# Side-chain substitutions in a minibinder against YbeY

The target is the endoribonuclease YbeY from a Chloroflexota bacterium, possibly a single domain of it. The site spans exposed strands and their neighbouring helices and loops. The 66-residue binder meets it mainly through helices 2 and 3 and a C-terminal tail.

Target sequence: MTPVVVQISRWGPAALASGVDLERLRRTLQTGARLTEVRQDALTVLTLTSDDHVREYNRRYRGIDEPTDVLAFASQERPKDQRFQAPPGTEHWLGDIVISLQRARAQARAAGHPVEEELRMLAVHGFLHLLGYDHANDADERRMTALTQRILEAG

Starting binder: SKKFGIPENITDEDLDKMSDEELEELFGRVFMAIVSGEEDEKDIEEIFDLWYRLFNIFGIKVVNVR

All structures and binding outcomes here are computed, and none are measured. Each variant is compared with its parent, the best design so far. Residues belong to the binder unless assigned to the target.

## E41S + F58L

In helix 3, E41 grazes target G12 and A14, while F58 packs against target F84 and P87. The variant's predicted affinity comes out behind the parent's. S41 makes no stable contact and L58 loses target P87, suggesting that leucine covers less of this loop.

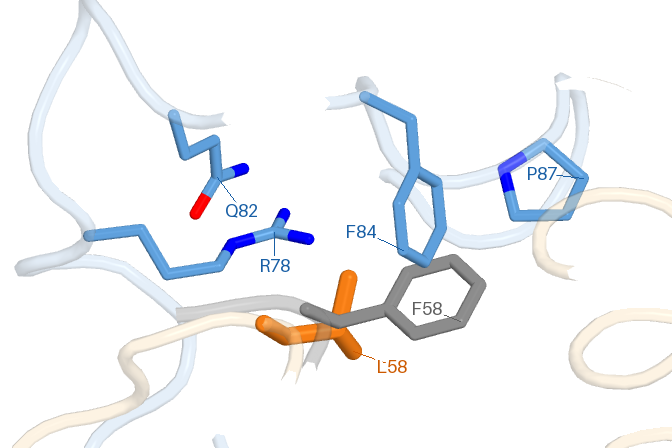
F58L (old side chain gray, new orange) beside target F84 and P87 (blue). Here and below, any dashes link polar atoms that lie close in one sampled model; the text follows the consensus of the predictions, so the two can differ.

## L23F + G28P

In helix 2, L23 rests on target F84 and G28 skims target P87. The pair impairs predicted binding. F23 keeps the same partner, but I57 loses it. Crowding around target F84, or proline straining the helix, could be responsible.

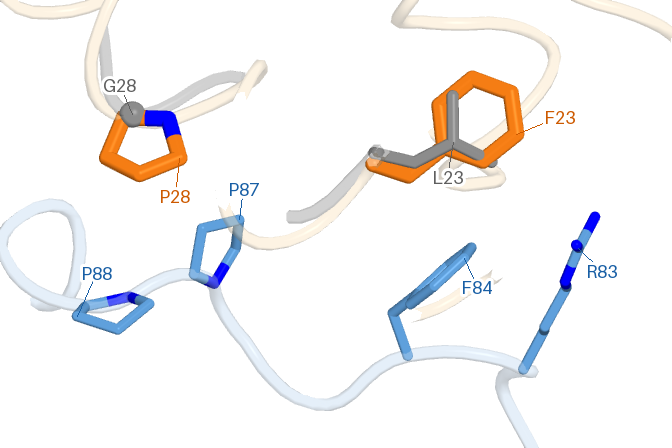
L23F + G28P near target F84, P87 and P88.

## Y52S + F55L + I57V

In helix 3, Y52 packs among target W11, Y57, F73 and V98 and hydrogen-bonds to target T47 and D96. F55 touches target F73, W93 and D96, and I57 touches target F84. These substitutions shift predicted binding unfavorably. S52 gives up both side-chain hydrogen bonds and most packing, and L55 loses target D96, probably leaving the site underfilled.

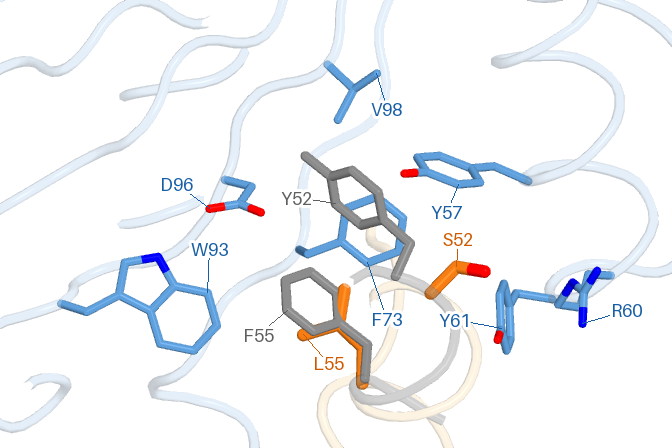
Y52S + F55L near target Y57, F73, W93 and D96.

## F58A + K61F

F58 covers target F84 and P87, and tail residue K61 pairs its backbone with target A74. The variant is likely a poorer binder than the parent. A58 loses target P87, and F61 trades backbone pairing for packing on target F73 and S75, apparently insufficient compensation.

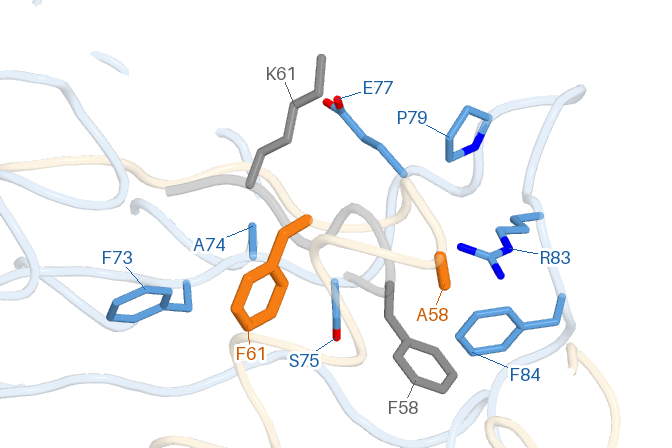
F58A + K61F near target F73, A74, S75 and F84.

## D49M + I57F

In helix 3, D49 lies at the fringe of target W11, Y57 and R60, and I57 contacts target F84. Predicted affinity is about retained, and the parent stays. Both new side chains only brush the target, so their extra bulk seems to add little.

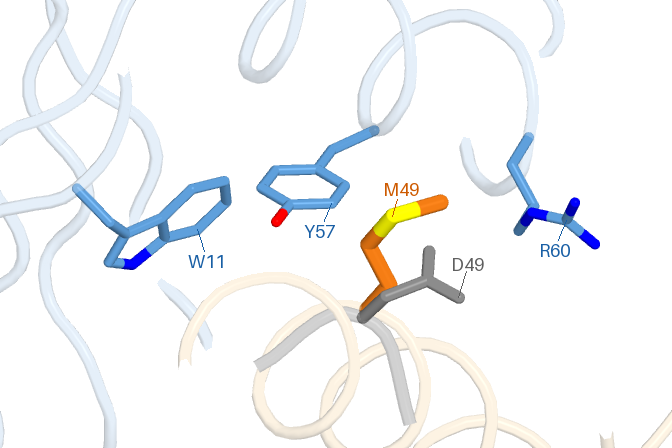
D49M near target W11, Y57 and R60.

## F31V + W51I

F31 in helix 2 lies against target L43, G89, T90 and W93. W51 in helix 3 packs on target W93 and hydrogen-bonds to target D96. With both replaced, predicted affinity falls sharply. V31 no longer reaches target L43 or G89, and isoleucine cannot donate the indole hydrogen bond. Either loss may contribute.

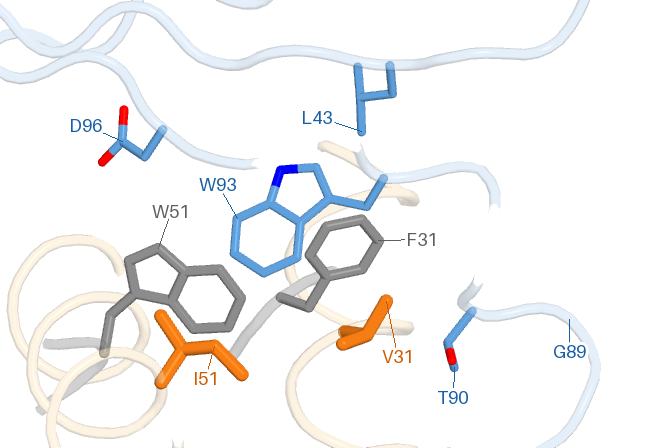
F31V + W51I near target L43, W93 and D96.

## N56P + V62P

N56 in helix 3 touches target Y61, and V62 in the tail touches target Y61, R62, L71 and F73. Predicted affinity comes out ahead, and this variant becomes the parent. The prolines keep these contacts except target L71. New packing does not explain the gain, but proline may hold the backbone nearer its bound shape.

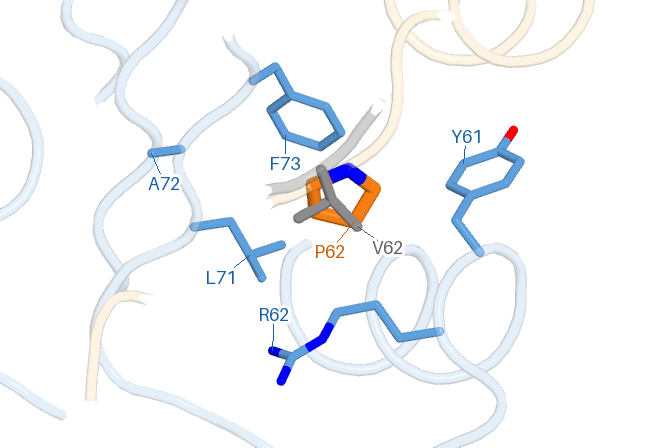
V62P near target Y61, R62, L71 and F73.

## F27T + F58L

F27 in helix 2 packs on target P87, T90 and W93, and F58 on target F84 and P87. The pair weakens modelled binding. T27 retains only target P87, which L58 again loses despite a new backbone hydrogen bond to target R78. Smaller side chains seem to cover this loop poorly.

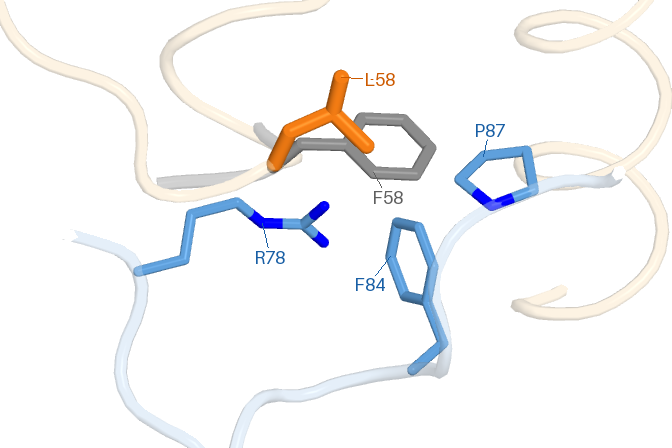
F58L near target R78, F84 and P87.

## E24K + E45K + W51I

E24 in helix 2 touches target F84. In helix 3, E45 hydrogen-bonds to target W11, and W51 engages target W93 and D96. Predicted binding shifts strongly for the worse. Both lysines still pack, but the bond to target W11 disappears and I51 has no stable contact. Lost hydrogen bonds and charge reversal may both matter.

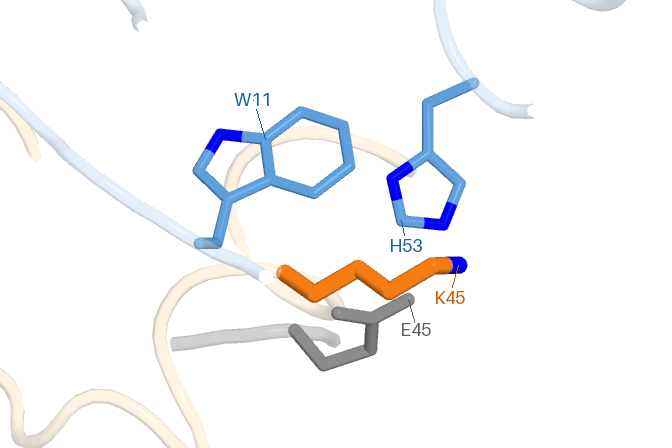
E45K near target W11 and H53.

## E41Q + V65A

E41 forms a salt bridge with target R10, while V65 in the tail packs on target V70, A72 and H129. The variant is likely a better binder and becomes the parent. Q41 hydrogen-bonds to the backbone of target G12, A65 loses target A72, and D12 in helix 1 gains a salt bridge with target R60. These mixed changes leave the cause uncertain.

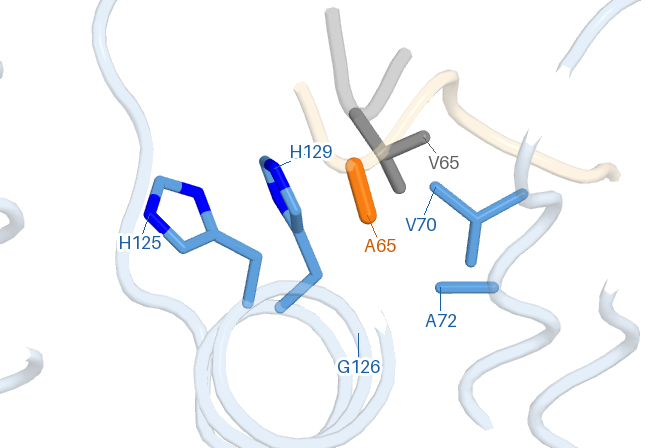
V65A near target V70, A72 and H129.

## I44F + F48E

In helix 3, I44 barely reaches target R10, while F48 packs on target S9, W11 and T47. Predicted affinity is diminished. F44 finds target Q7 and E48 hydrogen-bonds to target S9, but position 48 loses target W11 and T47. A carboxylate probably suits that surface less than a ring.

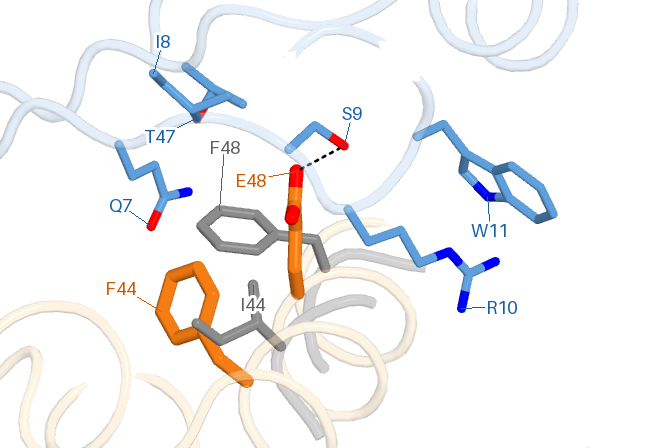
F48E + I44F near target Q7, S9, W11 and T47.

## D20F + R53W

D20 in helix 2 touches target F84 and forms a salt bridge with target R83. R53 in helix 3 sits near the like-charged target R60. With these substitutions, predicted affinity drops. W53 removes that possible repulsion but makes little contact. F20 cannot form the salt bridge, and L23 and E24 lose target F84, plausibly loosening helix 2.

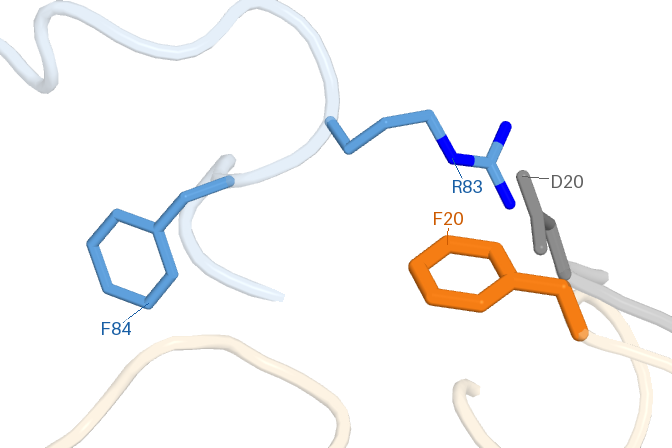
D20F near target R83 and F84.

## I34M + E45D

I34 in helix 2 contacts target V45, and E45 packs on target W11 while hydrogen-bonding to the backbone of target G12. Predicted affinity comes out about even, and the parent stays. M34 touches the strands only lightly. D45 preserves the charge and both contacts, which may explain the tolerance.

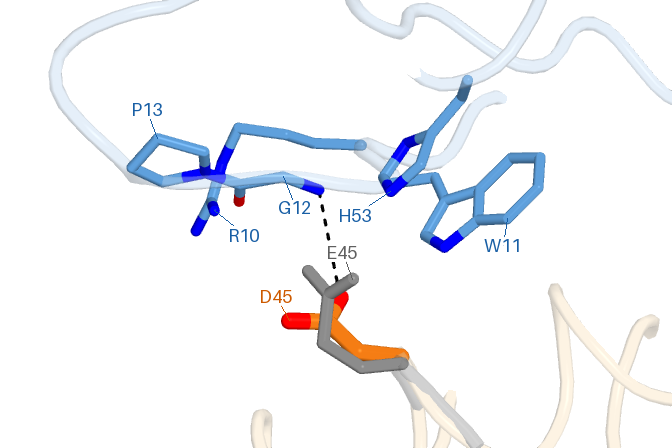
E45D near target W11 and G12.

## E45R + V63I

E45 engages target W11 and G12, while V63 pairs its backbone with target A72 and packs on target H129. The combination impairs predicted binding. R45 loses the bond to target G12, and I63 keeps the pairing but loses target H129. Positive charge at 45 may be unwelcome near target R10.

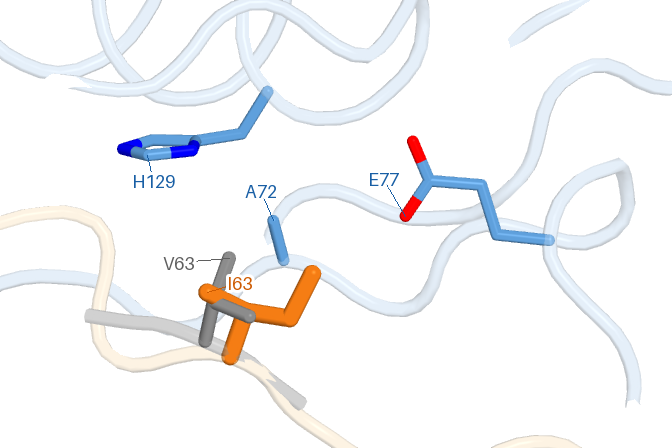
V63I near target A72 and H129.

## D20Y + E45K

D20 forms its salt bridge with target R83, and E45 bonds to target G12. Replacing both shifts predicted binding markedly downward. Both interactions vanish, although Y20 hydrogen-bonds to the backbone of target Q85. This fits a preference for acidic residues at both positions, without separating their effects.

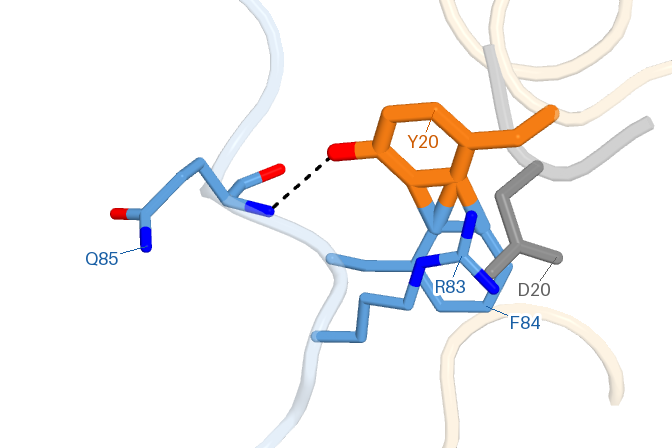
D20Y near target R83, F84 and Q85.

## P62L + N64Q

In the tail, P62 packs on target Y57, R62, L71 and F73, and N64 hydrogen-bonds to target T68. The variant is likely a weaker binder. L62 packs comparably, exchanging target Y57 for Y61, while Q64 loses the hydrogen bond. That loss or a more flexible tail could account for the result.

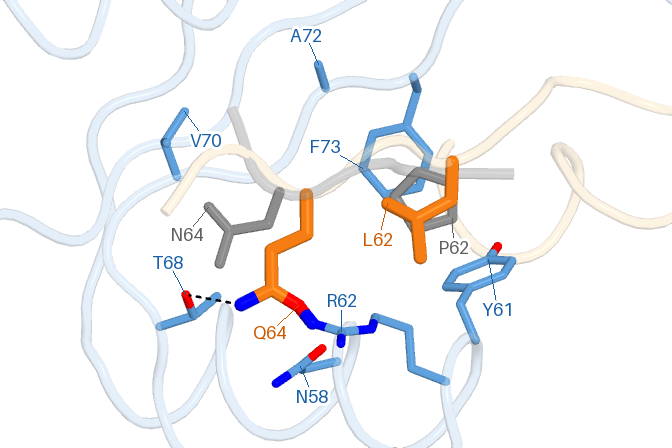
P62L + N64Q near target Y61, R62, T68 and F73.

## Y52R + G59N + I60V

Y52 packs among the target's aromatics and hydrogen-bonds to target T47 and D96. After helix 3, G59 skims target R78 and P79, and I60 contacts target F73, R78 and W93. Predicted affinity is greatly diminished. R52 retains only target W11 and Y57, N59 packs on target P79, and V60 loses target R78. As with serine, losing tyrosine's ring and hydroxyl is a plausible cause.

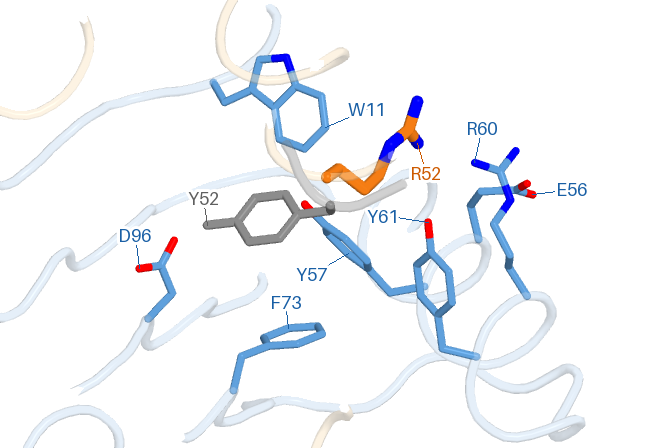
Y52R near target W11, Y57, F73 and D96.

## E39I + Q41E + D49S

E39, in the loop before helix 3, has no stable target contact. Q41 bonds to target G12, and D49 grazes target W11. Predicted affinity climbs, and the variant is kept. The restored E41 forms a salt bridge with target R10, and I44 regains target W11, while I39 and S49 add no contacts. The bridge may help, although the earlier variant that lost it also improved.

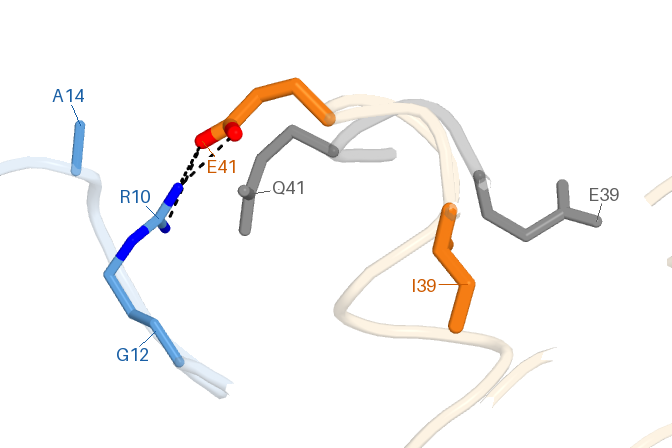
Q41E + E39I near target R10, G12 and A14.

## Final design

The best design carries E39I + D49S + N56P + V62P + V65A, with position 41 back at glutamate. It is predicted to bind far better than the starting binder, with a confidently modelled interface.

Final sequence: SKKFGIPENITDEDLDKMSDEELEELFGRVFMAIVSGEIDEKDIEEIFSLWYRLFPIFGIKPVNAR

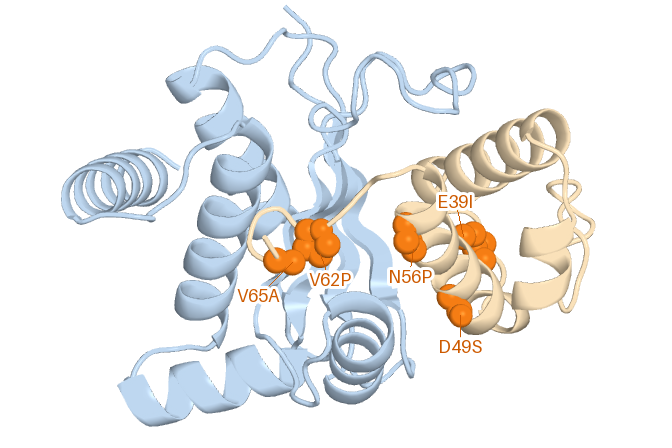
The final complex, with the target pale blue, the binder pale orange and side chains differing from the start as orange spheres.

## What the target favors

Because substitutions came in groups, single-position preferences are inferences. The predictions favor an aromatic core: F27, F31 and F58 against the target's F84–W93 loop, F48 on target W11, and W51, Y52 and F55 around target F73, W93 and D96. W51 and Y52 also hydrogen-bond to target D96.

At the edges, they favor acidic D20 opposite target R83 and an acidic residue at 45 beside target W11. Prolines at 56 and 62 are favored together, with the V63 backbone paired to target A72 and alanine accepted at 65. Positions 34, 41 and 49 appear more permissive.

The predictions argue against smaller or charged replacements for the core aromatics, aromatic residues at 20, and lysine or arginine at 45.